Biochemist: A phenylalanine juts from a helix of the target, a bacterial 6,7-dimethyl-8-ribityllumazine synthase, at the site facing our 63-residue minibinder.

The target sequence is: MARVIAARLDATSHRYAIVVSRFNEFITGKLLSGAIDALVRHGANESDITQVWTPGAWELPLAAQKLAGAGGVDGVIALGCVIRGATPHFDYIAAEVAKGLAQASMSTGVPISFGVLTTDSLEQAVERAGSKAGNKGADAALAAIEMVNLLRTLSSDAAR

The starting binder is: SPEERAAIERLEARLRREGYPPDFLDEFMRMAAEQGLPDEMMIDVLESMLENHLARKRWEAQQ

Backbone model:
């Protein structure tokens, strides 16, 4: 008999930090709006959501680790946008941000969801920062809700 | 369309009047023109920029 452990998308009484990069804010602002909407639609109060702005995506892991480690949030949502340009820095920034966020989550034990767009064009970024049905920020918020609840379940089941 | 272009012009002017950082606005307008972003997507982004900017100003005024 397979045992299935799955969490519900219920953010009631959750506390979140959203760490959002200012670089490409015309996209990340849309990601932020999508994330907040998703959290509130699933039961979070806006007063329990803290917005933290970083200069760019590069700074997201350090800020997320600091917020996750402080003990005041149930989850962190990291939002950024990197659009491919003429330099090789795009690939390094995207990879280092993803690795840094994963390491911050593992080291703190706090879910840190990945809402960083890495696209080849502005149009692709706009498309993925669109309405509630197609917003990467909203998707990151939903992942955070599920992970917060999943980890709570795993912690109580571990006592068995 | 001419209606959409007029909306873009009004949104850009409004953002400048409200003190939106001109460097950020100019960068978006440049990228959108260079990449041929459809007018309806430009309007969507500009409206979001304005809404977020006005919300930030309200928050700052309450501090």
């Amino acid at each position: 008999m397979a045992r299935v452990i799955a969490a519900r998308l219920d953010a009631t009484s959750h506390r979140y930090a959203i760490v959002v990069s200012r670089f490409n804010e015309f996209i990340t602002g849309k990601l932020l709006s999508g994330a907040i909407d998703a959290l509130v639609r699933h039961g979070a109060n806006e007063s329990d959501i803290t917005q933290v702005w970083t200069p760019g995506a590069w700074e997201l892991p350090l800020a997320a680790q600091k917020l996750a480690g402080a003990g005041g949030v149930d989850g962190v949502i990291a939002l950024g946008c990197v659009i491919r340009g003429a330099t090789p820095h795009f690939d390094y920034i995207a990879a280092e941000v993803a690795k840094g966020l994963a390491q911050a989550s593992m080291s703190t034990g706090v879910p840190i969801s990945f809402g960083v767009l890495t696209t080849d064009s502005l149009e692709q970024a706009v498309e993925r920062a669109g309405s509630k049905a197609g917003n990467k920020g909203a998707d990151a918020a939903l992942a955070a809700i599920e992970m917060v609840n999943l980890l709570r379940t795993l912690s109580s089941d571990a006592a068995r | 369309s001419p209606e959409e272009r007029a909306a873009i012009e009004r949104l850009e002017a409004r953002l400048r009047r409200e003190g939106y950082p001109p460097d950020f606005l100019d960068e978006f307008m440049r990228m959108a023109a260079e990449q041929g972003l459809p007018d309806e997507m430009m309007i969507d982004v500009l409206e979001s920029m304005l809404e977020n900017h006005l919300a930030r100003k309200r928050w700052e005024a309450q501090q």

How do they meet?

Structural biologist: Every structure and binding effect here is computed, not measured. That phenylalanine is Phe26. The binder's second and third helices cover it and the target's Leu122 and Val126, while binder Asp44 and Arg56 form salt bridges with target Lys30 and Glu25. This design is the current lead, the best so far, and each mutant is built on the lead and compared with it.

Biochemist: What happens with F24Y/F28L/R56K?

Structural biologist: Predicted binding is much weaker. Binder Phe24 lay against target Arg22 and Glu25, and Phe28 against Phe26 and Leu122. The edits add a hydroxyl, remove a ring and shorten Glu25's salt-bridge partner. The mutant has no reliable placement, so its contacts cannot be read.

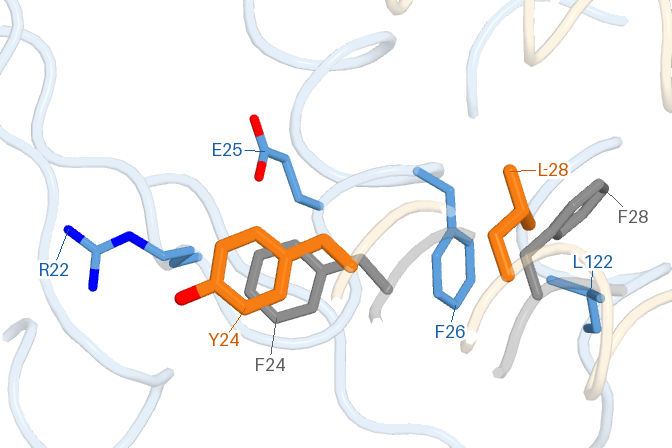
F24Y/F28L near target Arg22, Glu25, Phe26 and Leu122, with old side chains gray, new ones orange and target residues blue. These views use one predicted model apiece and draw its polar contacts as dashes; only those that persist from model to model count as bonds in the text.

Biochemist: And M41H/S48E/R56L?

Structural biologist: The modelled interface deteriorates sharply, leaving the position uncertain. Binder Met41 stretched across target Glu123, Val126 and Glu127, which a stiffer, polar histidine may do poorly. Leucine cannot keep the Glu25 salt bridge, and glutamate crowds in where Ser48 met target Lys30. Any could contribute.

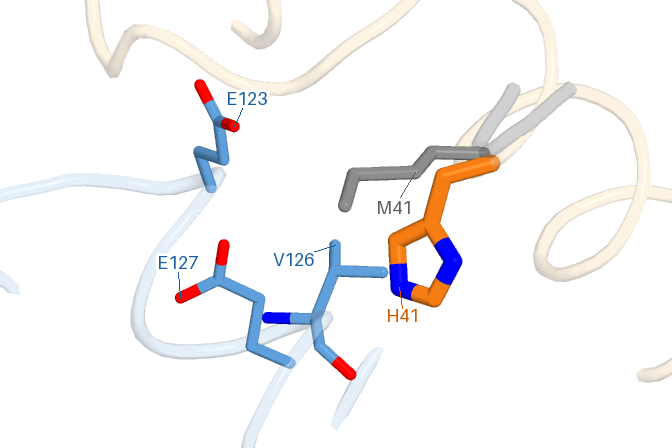
M41H on the earlier pose, beside target Glu123, Val126 and Glu127.

Biochemist: What about L37A/V45T?

Structural biologist: Predicted affinity decreases greatly, with no dependable docking. Binder Leu37 covered target Leu122, Glu123 and Val126, and Val45 sat among Phe26, Lys30 and Val126. Trimming one and making the other polar probably erodes the hydrophobic centre.

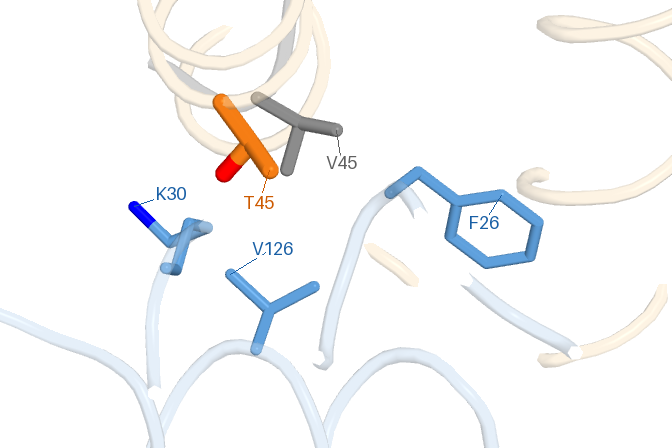
V45T on the earlier pose, among target Phe26, Lys30 and Val126.

Biochemist: How does M41W/S48D fare?

Structural biologist: Its predicted binding is far weaker, and its placement unclear. Tryptophan may be too bulky for the methionine's spot over target Val126. Aspartate could in principle pair with target Lys30, but binder Asp44 already does.

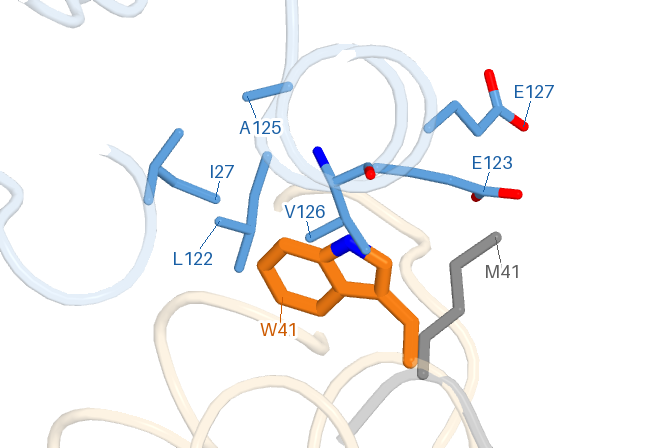
M41W on the earlier pose, near target Leu122, Glu123, Val126 and Glu127.

Biochemist: Y20F/M41L?

Structural biologist: The modelled interface deteriorates badly, and no clear arrangement emerges. Binder Tyr20 only grazed target Glu25 and now lacks its hydroxyl, while branched leucine may not follow methionine's path over target Val126. Both edits are conservative, and the old contacts hardly explain so large a change.

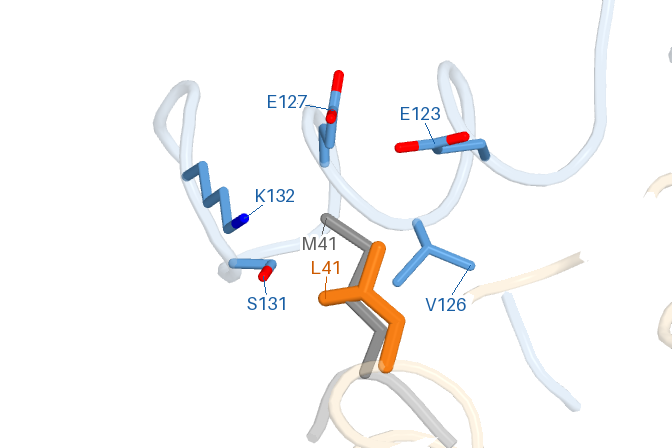
M41L near target Glu123, Val126, Glu127 and Ser131.

Biochemist: And A32V/M41L/S48D?

Structural biologist: Again predicted affinity decreases steeply, without a trustworthy pose. Valine adds bulk where binder Ala32 just brushed target Leu122. Every mutant replacing Met41 has suffered, which hints that its flexibility matters, but each carried other edits.

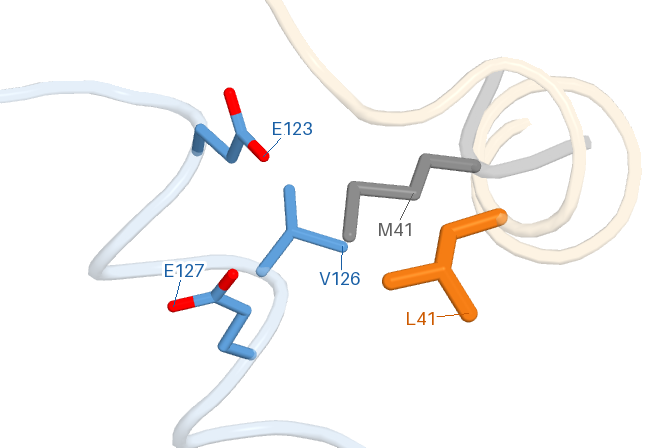
M41L on the earlier pose, facing target Glu123, Val126 and Glu127.

Biochemist: What does F24V/F28V/P38I do?

Structural biologist: Predicted binding becomes much weaker, and the binder finds no settled position. Valine lacks the reach Phe28 had toward target Phe26 and Leu122, and two valines may strain the helix. Binder Pro38 scarcely met target Glu123, though it may shape its loop.

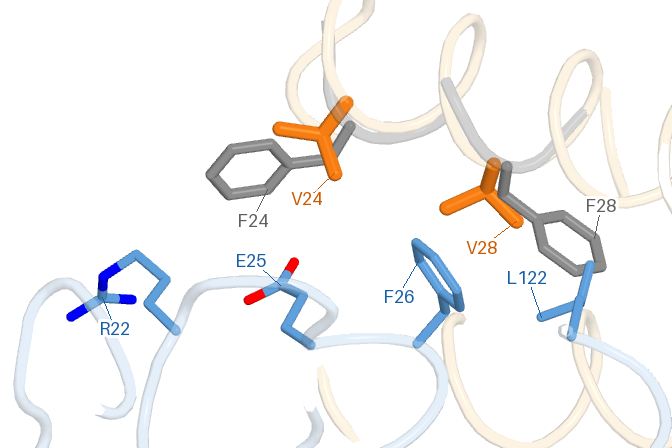
F24V/F28V on the earlier pose, near target Arg22, Glu25, Phe26 and Leu122.

Biochemist: And F24W/F28W/Q35L?

Structural biologist: The modelled interface deteriorates severely, with no credible docking. The larger rings may not fit around target Phe26, and leucine cannot make the hydrogen bond binder Gln35 gave to the backbone of target Leu122.

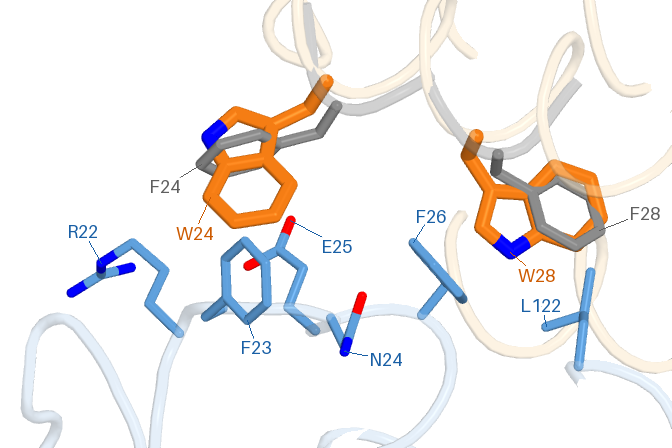
F24W/F28W on the earlier pose, near target Arg22, Glu25, Phe26 and Leu122.

Biochemist: What about F28T/S48E?

Structural biologist: Predicted affinity decreases heavily, and the placement is again unreliable. Small, polar threonine presumably leaves target Phe26 and Leu122 poorly covered. Any attraction between the new glutamate and target Lys30 fails to compensate.

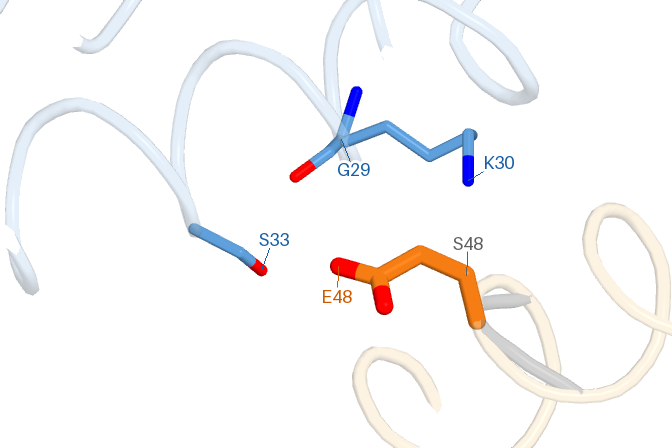
S48E on the earlier pose, near target Gly29, Lys30 and Ser33.

Biochemist: How does N52R/R56W compare?

Structural biologist: The modelled interface improves, and this becomes the current lead. Binder Asn52 hydrogen-bonded to the backbone of target Gly29. Arg52 lies along that glycine and takes over the Glu25 salt bridge, while Trp56 makes no lasting contact. Glycine's missing side chain may leave room for a long neighbour, though the two edits are not separated.

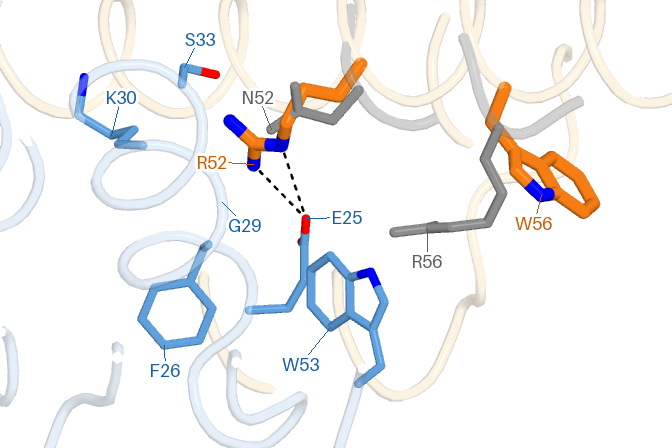
N52R/R56W near target Glu25, Phe26, Gly29, Lys30 and Ser33.

Biochemist: And F24G?

Structural biologist: Predicted binding is stronger, so the current lead now includes Gly24. Binder Phe24 rested on target Arg22, whereas glycine only skims Glu25 and Phe26, and Arg52 loses its salt bridge. The contacts don't explain the gain; perhaps removing the ring lets the helix settle better. The earlier setbacks involving this position all changed Phe28 too.

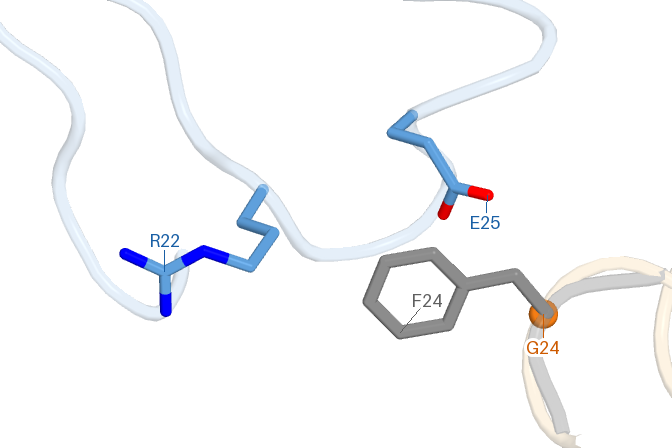
F24G beside target Arg22 and Glu25.

Biochemist: What does L15I do?

Structural biologist: Predicted affinity is essentially unchanged, and the current lead stays. This position is in the binder's first helix, and neither isomer keeps contact with the target.

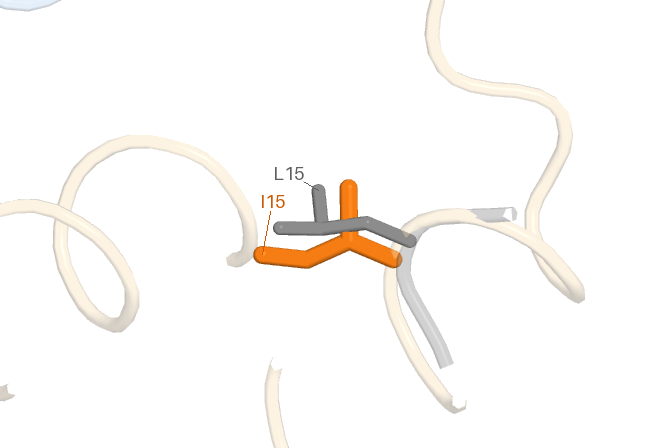
L15I, with no target residue close enough to draw.

Biochemist: R52K?

Structural biologist: Predicted binding is weaker. Lysine keeps the charge and still lies against target Gly29, so the contacts show no cause. Arginine's broad, flat tip may cover that backbone better.

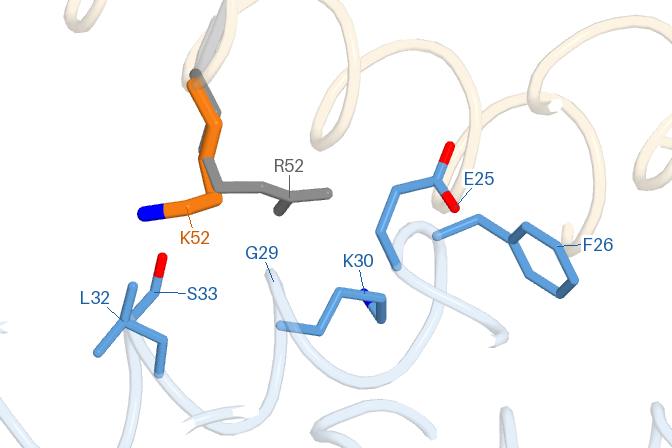
R52K near target Glu25, Gly29, Lys30 and Ser33.

Biochemist: And F28S?

Structural biologist: The modelled interface deteriorates drastically, with no reliable pose left. This edit stands alone, so it isolates binder Phe28. Its ring spanned target Phe26 and Leu122, and serine probably leaves a cavity between them.

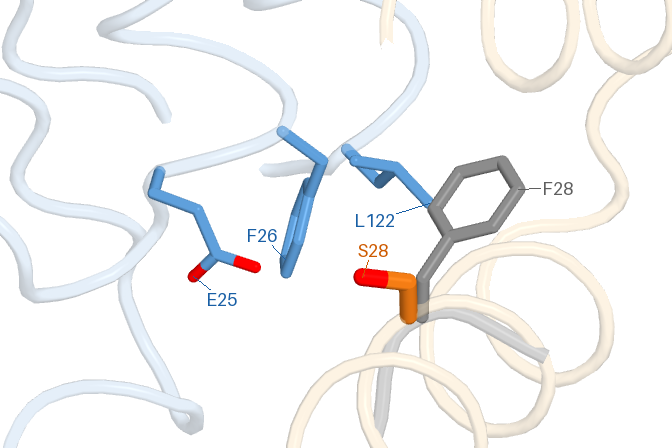
F28S on the earlier pose, near target Glu25, Phe26 and Leu122.

Biochemist: What about F28I/R52I?

Structural biologist: Predicted affinity decreases sharply. Binder Ile28 touches target Phe26 but misses Leu122, and Ile52 meets Glu25 instead of Gly29. Binder Val45 leaves target Val126, Ser48 moves onto Phe26 and hydrogen-bonds to Lys30, and Trp56 reaches Arg22. The binder seems to slide off the Leu122 side, and the new contacts don't make up for it.

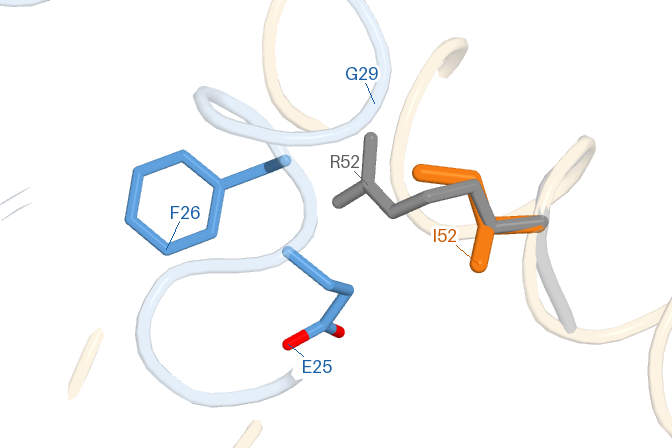
R52I near target Glu25, Phe26 and Gly29, with the old binder laid onto the new pose.

Biochemist: How does A32S/P38K fare?

Structural biologist: Predicted binding holds about level, so neither edit is kept. Binder Ser32 grazes target Leu122 as alanine did. Lys38 replaces proline's contact with target Glu123 with a salt bridge, perhaps worth little at an edge where water competes.

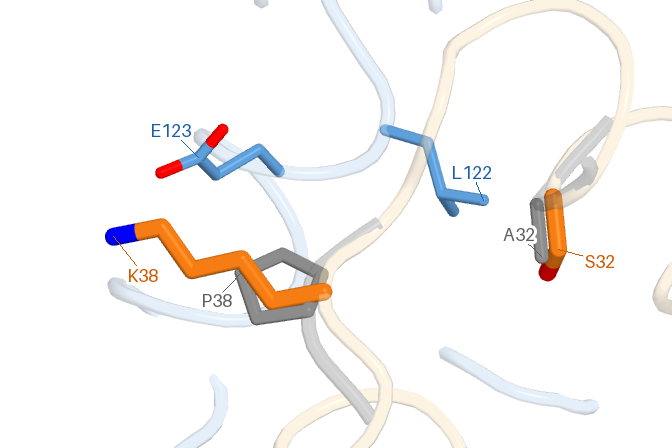
A32S/P38K beside target Leu122 and Glu123.

Biochemist: And S1G/L15I/M49A?

Structural biologist: Predicted affinity increases, making this the current lead. Binder positions 1 and 15 stay clear of the target. Ala49 touches target Phe26 as methionine did, but binder Tyr20 and Leu25 now reach that ring too, and Val45 meets target Lys30. The smaller residue plausibly lets Phe26 nest deeper, although M49A never appears alone.

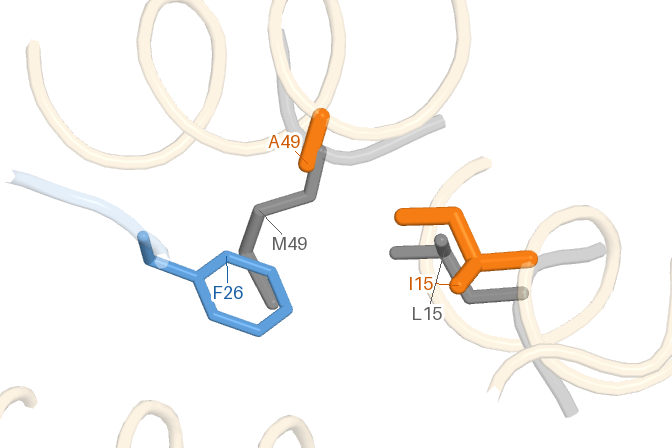
M49A/L15I, with target Phe26.

Biochemist: What happens with L25Y/A32T/L37A?

Structural biologist: Predicted binding is far weaker. Binder Tyr25 still meets target Phe26 and Thr32 now presses on Leu122, but Ala37 gives up leucine's hold on Leu122, Glu123 and Val126. That loss is the likeliest cause, echoing L37A/V45T, though neither mutant isolates it.

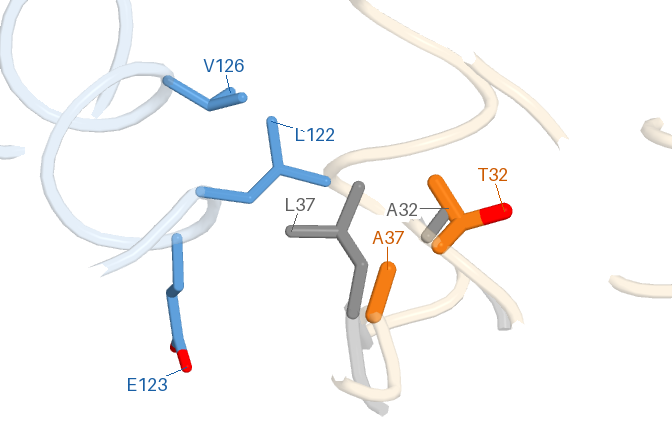
L37A/A32T near target Leu122, Glu123 and Val126.

Biochemist: And F28Q/S48Q/R52D?

Structural biologist: The modelled interface deteriorates greatly, and the docking becomes uncertain. Polar glutamine replaces the ring between target Phe26 and Leu122, another enlarges the residue beside Lys30, and the aspartate replacing arginine over Gly29 may repel target Glu25.

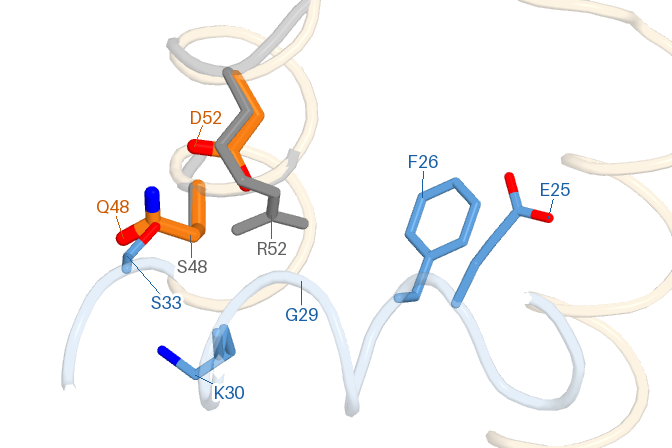
R52D/S48Q on the earlier pose, near target Glu25, Phe26, Gly29, Lys30 and Ser33.

Biochemist: Which design comes out best overall?

Structural biologist: The one carrying S1G/L15I/F24G/M49A/N52R/R56W. Its predicted binding is far stronger than the starting design's, and its interface is modelled with confidence.

Its sequence is: GPEERAAIERLEARIRREGYPPDGLDEFMRMAAEQGLPDEMMIDVLESALERHLAWKRWEAQQ

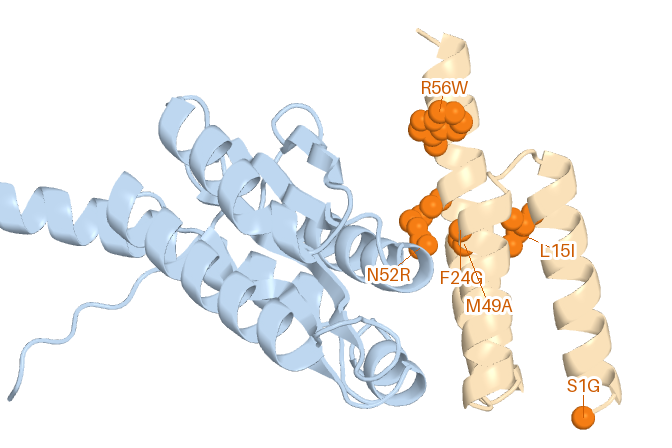
The whole final complex, with the target pale blue, the binder pale orange and side chains that differ from the start as orange spheres.

Biochemist: So what does this target want from a binder?

Structural biologist: The predictions favor a hydrophobic pocket around target Phe26, lined by binder Tyr20, Leu25, Phe28, Val45, Leu46 and a small residue at 49. Phe28, which also reaches target Leu122, has the clearest support. Binder Met31, Leu37 and Met41 extend the nonpolar cover across the target's Leu122 and Val126 patch.

Around the rim, the favored design has Gln35 bonding to the target's Leu122 backbone, Tyr20 to Glu25, and Asp44 pairing with Lys30. Over target Gly29, arginine is preferred to lysine at binder position 52, and glycine does better than phenylalanine at 24.

The predictions argue against replacing Phe28 and, less firmly because those edits came in combination, against trimming Leu37, exchanging Met41, making Val45 polar or putting larger or acidic residues at 48. They give no reason to trade that close hydrophobic fit for an extra salt bridge.